Substitutions in a nanobody designed against a Frankiaceae MGMT family protein

The target is an MGMT family protein from Frankiaceae, possibly one domain of it: MRIRTGTRIRLGGDEPSPHAAEVLAAVARIPTGKVMTYGDVAEYVGAGTGRTVGAALSRYADDDLPWHRVIRSTGEPNPAAPAEALRRLAAERTPLSA

The starting nanobody, numbered sequentially along the chain: QVQLQESGGGLVQAGGSLRLSCTASGRYFDYLAMGWFRQAPGKEREFVATVGSSGRSTDYADSVKGRFTISRDNAKNTVYLQMNSLKPEDTAVYYCAAGVRFRGFTPENVNYWGQGTQVTVSS

This is the structural model for those sequences.
């Protein structure tokens, strides 16, 4: 059994919801050497939760957006790419502890 | 909504240079990947260059590497394409493009397009 080719849809570029766009804009503004938690970003934008912030970053963040500057409340890096996040944070001389 | 406006196109002799600019209106420029596509008569729109939201990551079509440089100035909501060593085959309408993803920057995945600016390179 296979899906007929004529029922396939190609989606164009995906525009973020208003919430996701605010999250992306807030994250873009985090300075080198500074961090916010997922909850801090939600509080700053005035909506959502750490989970919805994580979802917006996962779906929309460009590789160049400073997604690595958003950390868990435990101090741990982005769980999707912790090694890369730590490398970027270290390169930015972000204070790190064990 | 983001609106994009190109400028800097024109007529130039082969071997010459042009600098294209694209200014974005709207509050969300800082998270967008930006890029340039071009379309010559009778051809599909093709990728030229892209720059990530911070300006650190770039990618170029093989046909323009070493000759074209993309950059951005987020304080001015502007992306630039410096085109050096121009060839007649660079003649096309150049389109500014914006998307939420640096990777997979294709005509199908672009969120916003400019109106295009003509670049003509005479032999």

All structures and effects here are computed by a model rather than measured, and real binding may differ.

The first step, S54H in CDR2, is a predicted gain. The starting nanobody has no reliable placement on the target, but with His54 it settles into one. The histidine lies against target Ala28, Asp64, Leu65 and Pro66, hydrogen bonds to the Ala28 backbone, and bonds to Asp64 through its own backbone. A polar ring probably fills this spot between helix and loop better than a small serine. This becomes the reference.

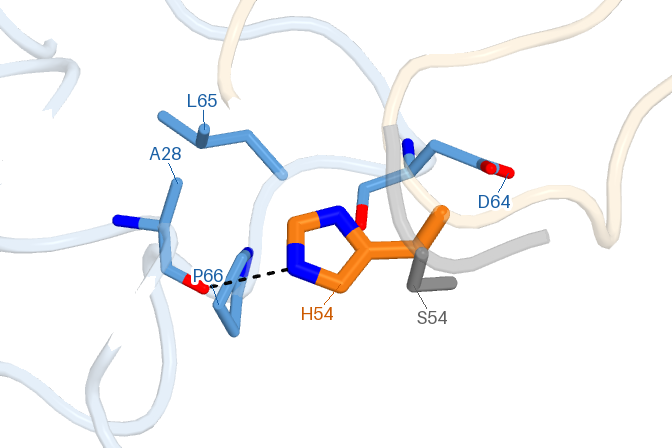
S54H beside target Ala28, Asp64, Leu65 and Pro66, with the old side chain gray, the new one orange and target residues blue. The close-ups each come from a single predicted structure, whose polar contacts are dashed; the description keeps to bonds found in a majority of the models.

S57H, also in CDR2, leaves predicted stability about the same. Ser57 bonds to target Asp64 through both backbone and side chain, while histidine keeps only the backbone bond. Elsewhere, binder Arg56 gains contact with Asp64 and binder Tyr28 stops leaning on target Glu22, so the changes may cancel. Ser57 stays.

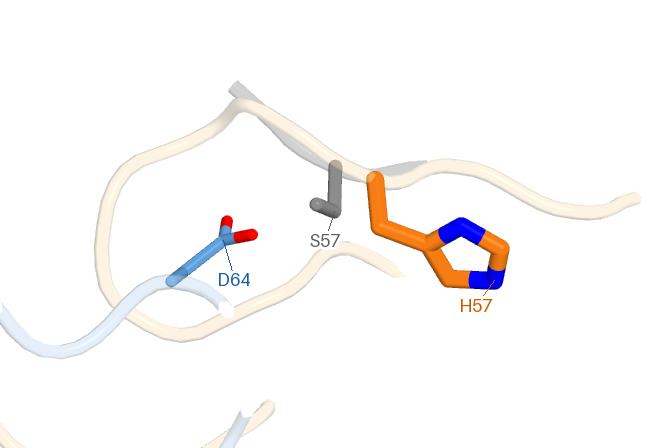
S57H beside target Asp64.

Next door, R56I is predicted to stabilize the complex. Arg56 sits close to target Arg69, positive against positive. Isoleucine removes that pairing, keeps the backbone bond to target Asp64 and rests against that residue. Relief of repulsion plausibly outweighs a lost contact between binder Phe102 and target Asp62. Ile56 joins the reference.

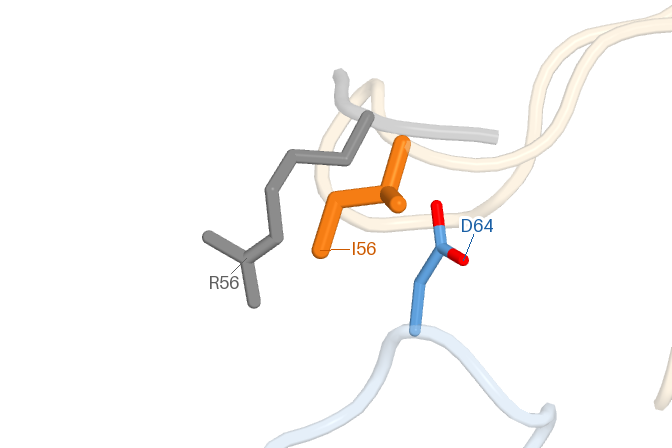
R56I beside target Asp64.

D30S+S57D brings a large predicted loss, and the nanobody can no longer be placed reliably. In CDR1, serine cannot make Asp30's salt bridge to target Arg29. In CDR2, a hydroxyl that bonds to target Asp64 gives way to a like charge. Repulsion is a reasonable suspect, but the two effects are not separated. Neither substitution is kept.

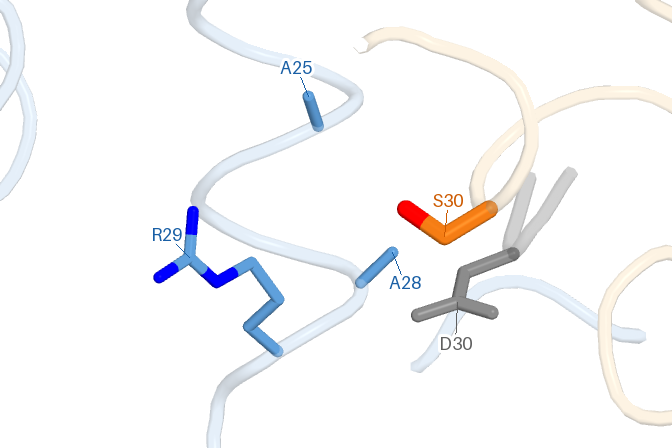
D30S with target Ala25, Ala28 and Arg29.

I56H+V100F+V110Y is predicted to destabilize the complex. His56 makes the same contacts as isoleucine. In CDR3, Val100 nestles against target Pro16 and Tyr60, whereas phenylalanine trades Tyr60 for Glu15, and Tyr110 loses valine's backbone bond to target Gly13. CDR1 also loses its bonds to target Glu22 and Arg29. The bulkier CDR3 residues may shift the whole nanobody, and the set is dropped.

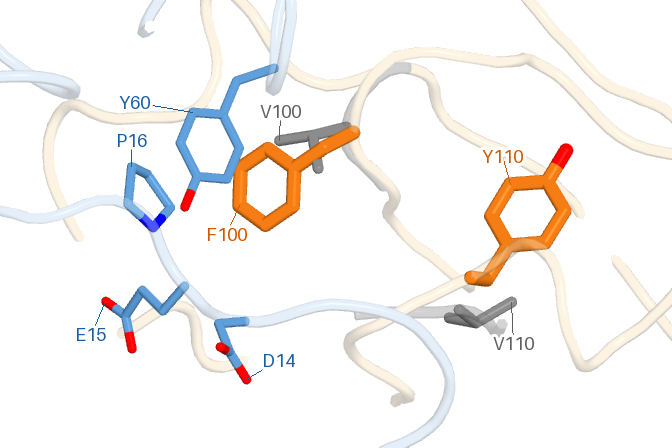
V100F and V110Y with target Asp14, Glu15, Pro16 and Tyr60.

A predicted gain follows from S57N+G99K+F102M. Asn57 preserves both of serine's bonds to target Asp64, and CDR3 position 99 has no lasting target contact before or after. Phe102 only grazes target Asp62, but Met102 bonds to it through the backbone. Binder Ser53 also closes on Asp62, and binder Arg101 gains a bond to the backbone of target Ala61. A closer fit to this loop may explain the gain, though no single substitution can be credited. All three carry forward.

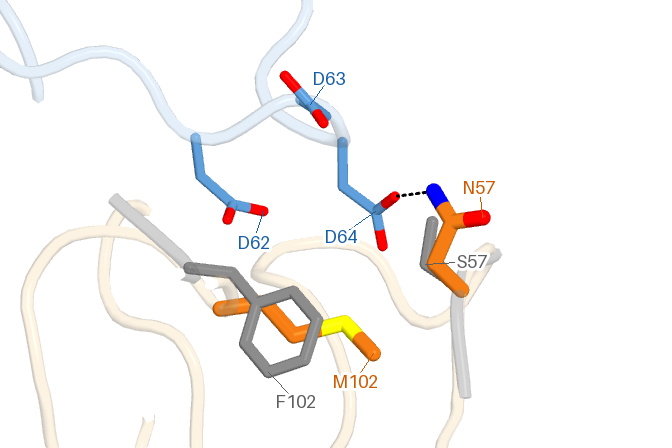
S57N and F102M with target Asp62, Asp63 and Asp64.

With I56F+N109P, the predicted loss is large. Phe56 keeps isoleucine's contacts, while CDR3 position 109 goes from brushing target Gly12 and Gly13 to resting on Arg10. Binder Arg101 now leans on target Arg59, and the contacts just gained with Ala61 and Asp62 disappear. Proline's rigid backbone may reshape CDR3, although phenylalanine could contribute. The reference stands.

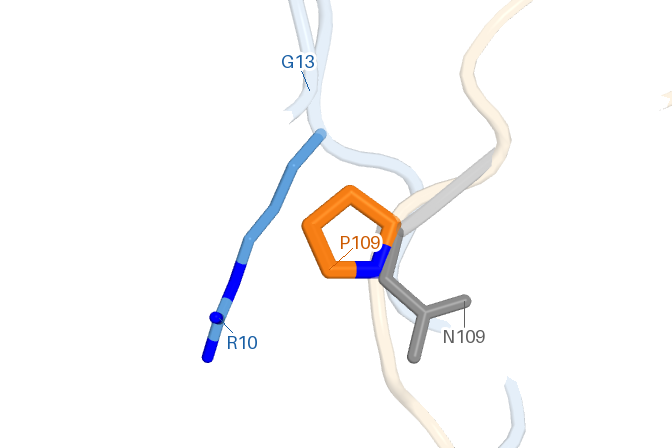
N109P with target Arg10 and Gly13, the old binder laid onto the new pose.

R101N+N111L, both in CDR3, is predicted to stabilize the complex. Arg101 bonds to the backbones of target Ser58, Arg59 and Ala61 and lies against Tyr60. The shorter asparagine instead bonds to the Tyr60 backbone and sits against Asp62, which may suit this helix end better. Leu111 turns a glancing contact with target Gly13 and Glu15 into a firmer one. The pair enters the reference together.

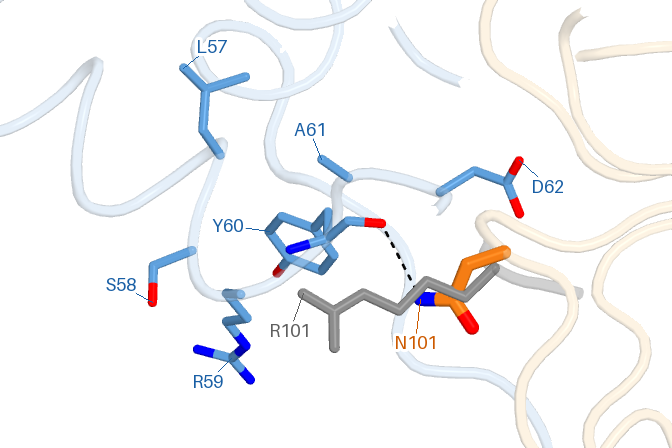
R101N beside the target stretch from Leu57 to Asp62.

Y31L in CDR1 is predicted to destabilize the complex severely, leaving no dependable pose. Tyr31 covers target Ala21, Leu24 and Ala25, a nonpolar patch on a helix. Leucine is hydrophobic too, so the patch probably needs the reach and flat face of the ring. Tyr31 stays.

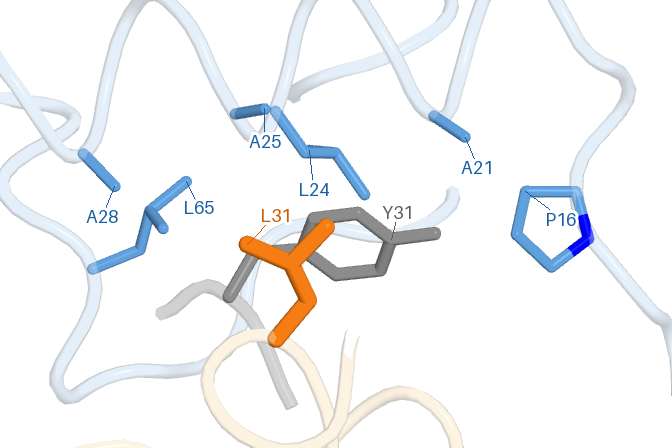
Y31L with target Pro16, Ala21, Leu24, Ala25, Ala28 and Leu65.

Y28I, in the same loop, gives a predicted loss. Tyr28 lies over target Ala21 and Ala25 and hydrogen bonds to Glu22. Isoleucine holds none of these contacts, and binder Arg27 loses its salt bridge to Glu22 as well. Tyrosine seems to suit this helix by combining a ring with a hydroxyl, and it is retained.

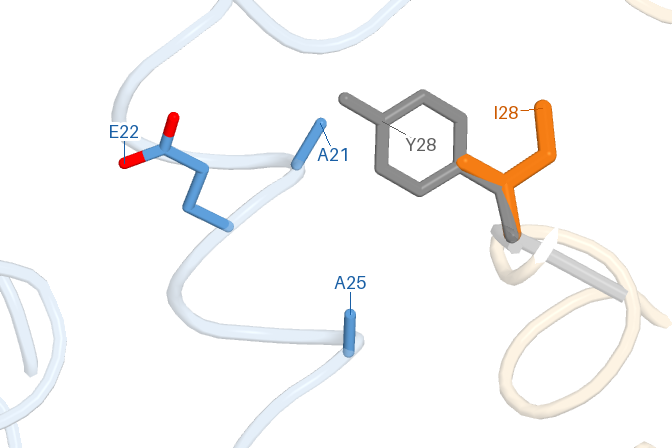
Y28I with target Ala21, Glu22 and Ala25.

G55Y+R103F produces a large predicted loss, with the binding position now uncertain. In the reference, Gly55 in CDR2 bonds to target Asp64 through its backbone, and Arg103 in CDR3 bonds to the backbone of target Ala61. Tyrosine may crowd the CDR2 turn, and phenylalanine has no side-chain donor. Either could be responsible, and both are discarded.

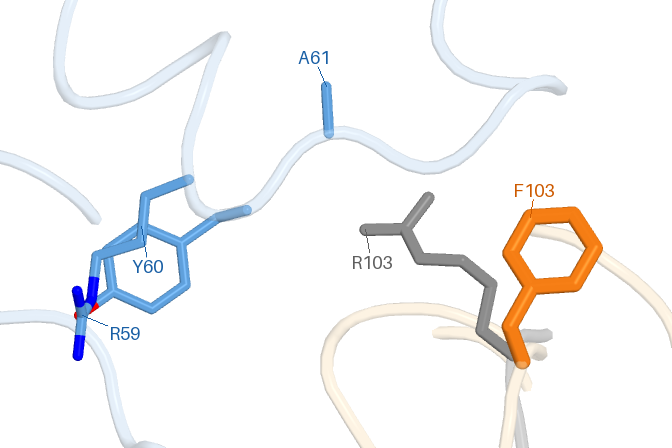
R103F with target Arg59, Tyr60 and Ala61.

G52P+N57K in CDR2 is predicted to destabilize the complex sharply, and no trustworthy pose emerges. Gly52 skims target Asp62 and Asp64, and Asn57 bonds to Asp64. Lysine might look attractive beside an aspartate, but it may fail to reproduce asparagine's geometry, or proline may distort the loop. The reference is unchanged.

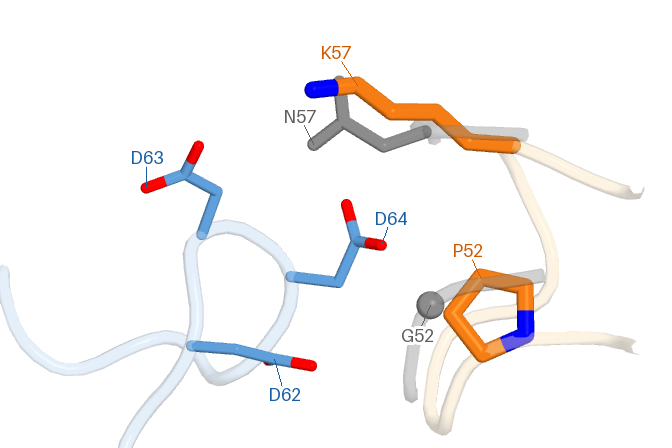
N57K and G52P with target Asp62, Asp63 and Asp64.

For L111G, the prediction is essentially neutral. Glycine gives up leucine's contacts with target Gly13 and Glu15 and only brushes Arg10, while binder Arg103 gains a bond to the backbone of target Arg59. The leucine thus looks dispensable, but it remains in the reference.

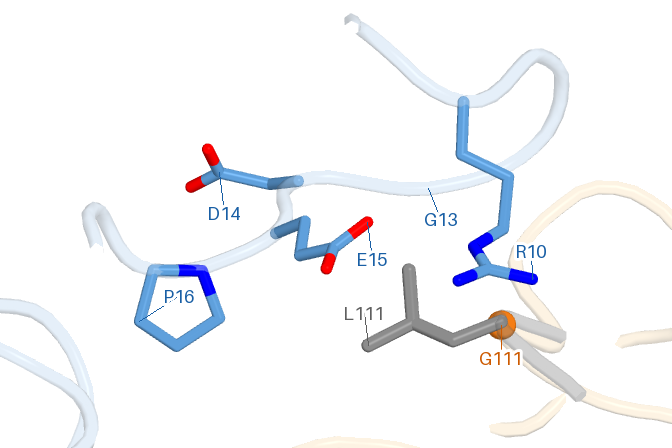
L111G with target Arg10 and Gly13 through Pro16.

N101M comes out as a predicted loss. Methionine lies against target Tyr60 and Ala61, but gives up asparagine's bond to the Tyr60 backbone and its contact with Asp62. Nonpolar contact apparently does not replace a polar partner for the backbone here, so Asn101 stays.

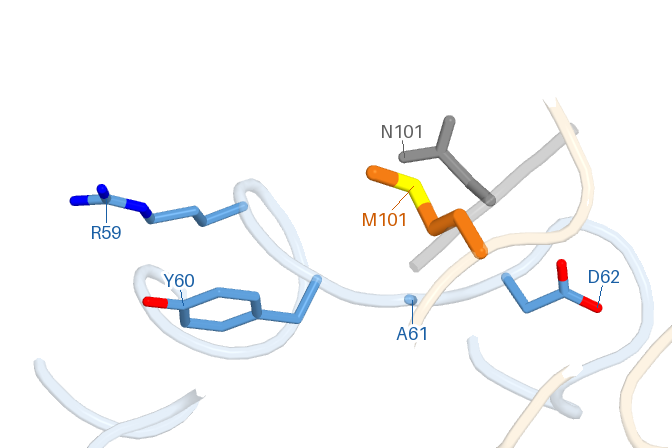
N101M with target Arg59, Tyr60, Ala61 and Asp62.

S53T+N101H is predicted to destabilize the complex strongly. In CDR2, Thr53 keeps most of serine's contacts with target Asp62 and Leu65 but loses the side-chain bond to Asp62. His101 still touches Asp62 but misses the target Tyr60 backbone. Both sites may need a precisely placed small polar group, though the blame cannot be divided. Neither is adopted.

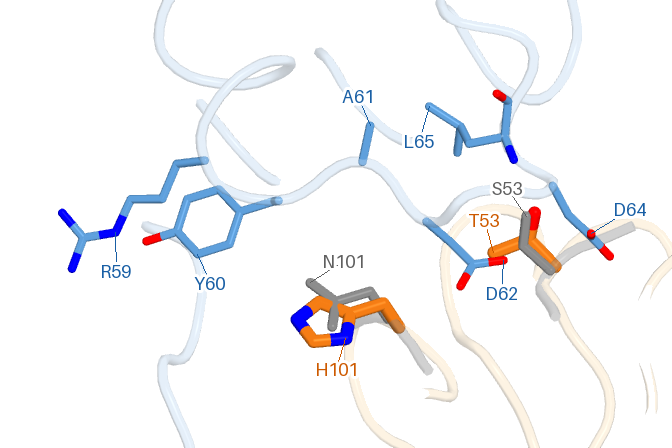
S53T and N101H with target Arg59 through Asp62, Asp64 and Leu65.

I56N+N101Y gives a large predicted loss and no reliable placement. It replaces the isoleucine resting on target Asp64 with a polar residue, and the asparagine bonded to target Tyr60 with a bulky ring. Crowding at 101 would fit the methionine and histidine results, but Asn56 may also matter. Both are dropped.

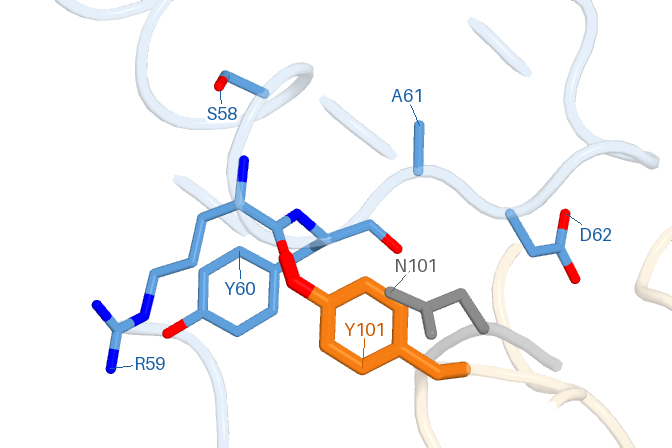
N101Y with target Ser58 through Asp62.

D30W+L111N makes little predicted difference. Trp30 swaps the salt bridge with target Arg29 for nonpolar contact with Ala28 and Arg29, while Asn111 only skims target Gly12 through Glu15. Binder Asn57 gains contact with target Asp64, and binder Arg103 bonds to the target Arg59 backbone. The salt bridge therefore appears replaceable, but the reference stays as it is.

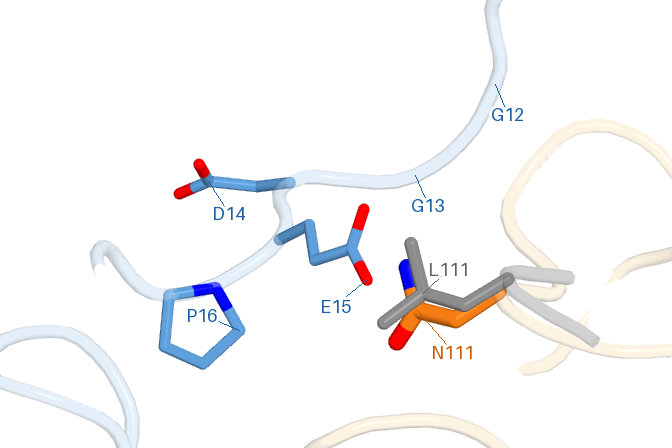
L111N with target Gly12 through Pro16.

G52H+I56M+R103P is predicted to destabilize the complex greatly, and the pose becomes unresolved. Histidine adds bulk where Gly52 approaches target Asp62 and Asp64, methionine replaces the isoleucine against Asp64, and proline removes the side chain bonded to target Ala61. Crowding or altered loop shape could explain it, but no cause is isolated, and none is kept.

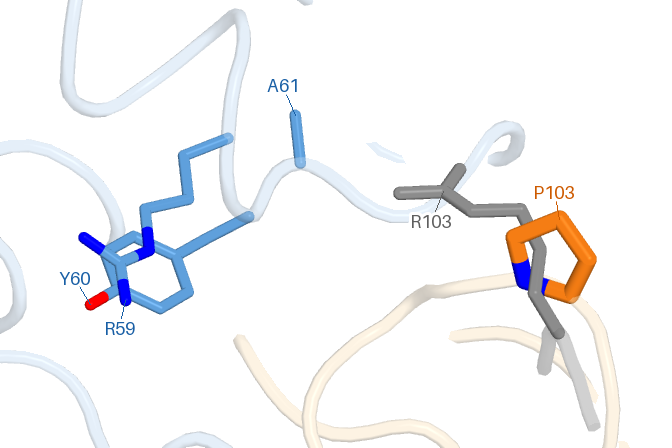
R103P with target Arg59, Tyr60 and Ala61, the variant laid onto the earlier design's pose.

The best design is the reference formed at the R101N+N111L step, carrying S54H+R56I+S57N+G99K+R101N+F102M+N111L. It is a large predicted gain over the start and has a confidently modelled interface.

Its sequence: QVQLQESGGGLVQAGGSLRLSCTASGRYFDYLAMGWFRQAPGKEREFVATVGSHGINTDYADSVKGRFTISRDNAKNTVYLQMNSLKPEDTAVYYCAAKVNMRGFTPENVLYWGQGTQVTVSS

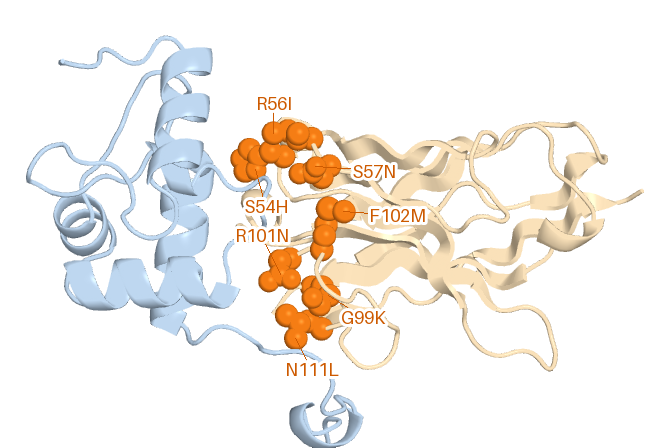
The final complex, with the target pale blue, the binder pale orange and side chains that differ from the start as orange spheres.

On the target helix from Ala21 to Arg29, the predictions favor aromatic binder residues at Tyr28 and Tyr31, with Arg27 pairing with target Glu22. Aliphatic replacements for either tyrosine fare worse.

At the acidic target loop around Asp62 and Asp64, they favor a CDR2 rich in backbone hydrogen bonds, with Ser53, His54, an uncharged Ile56 and a neutral donor such as asparagine or serine at 57. In CDR3 they favor a compact polar Asn101 for the target Tyr60 backbone, and retain Val100 against Pro16 and Tyr60, Met102 at Asp62 and Arg103 at Ala61. Binder positions 30 and 111 look more tolerant.

The predictions argue against arginine at binder position 56, near target Arg69, and methionine or rings at 101. Charge at 57, replacing Gly52 or Gly55, and new prolines in these loops also look risky, although that evidence comes only from combined substitutions.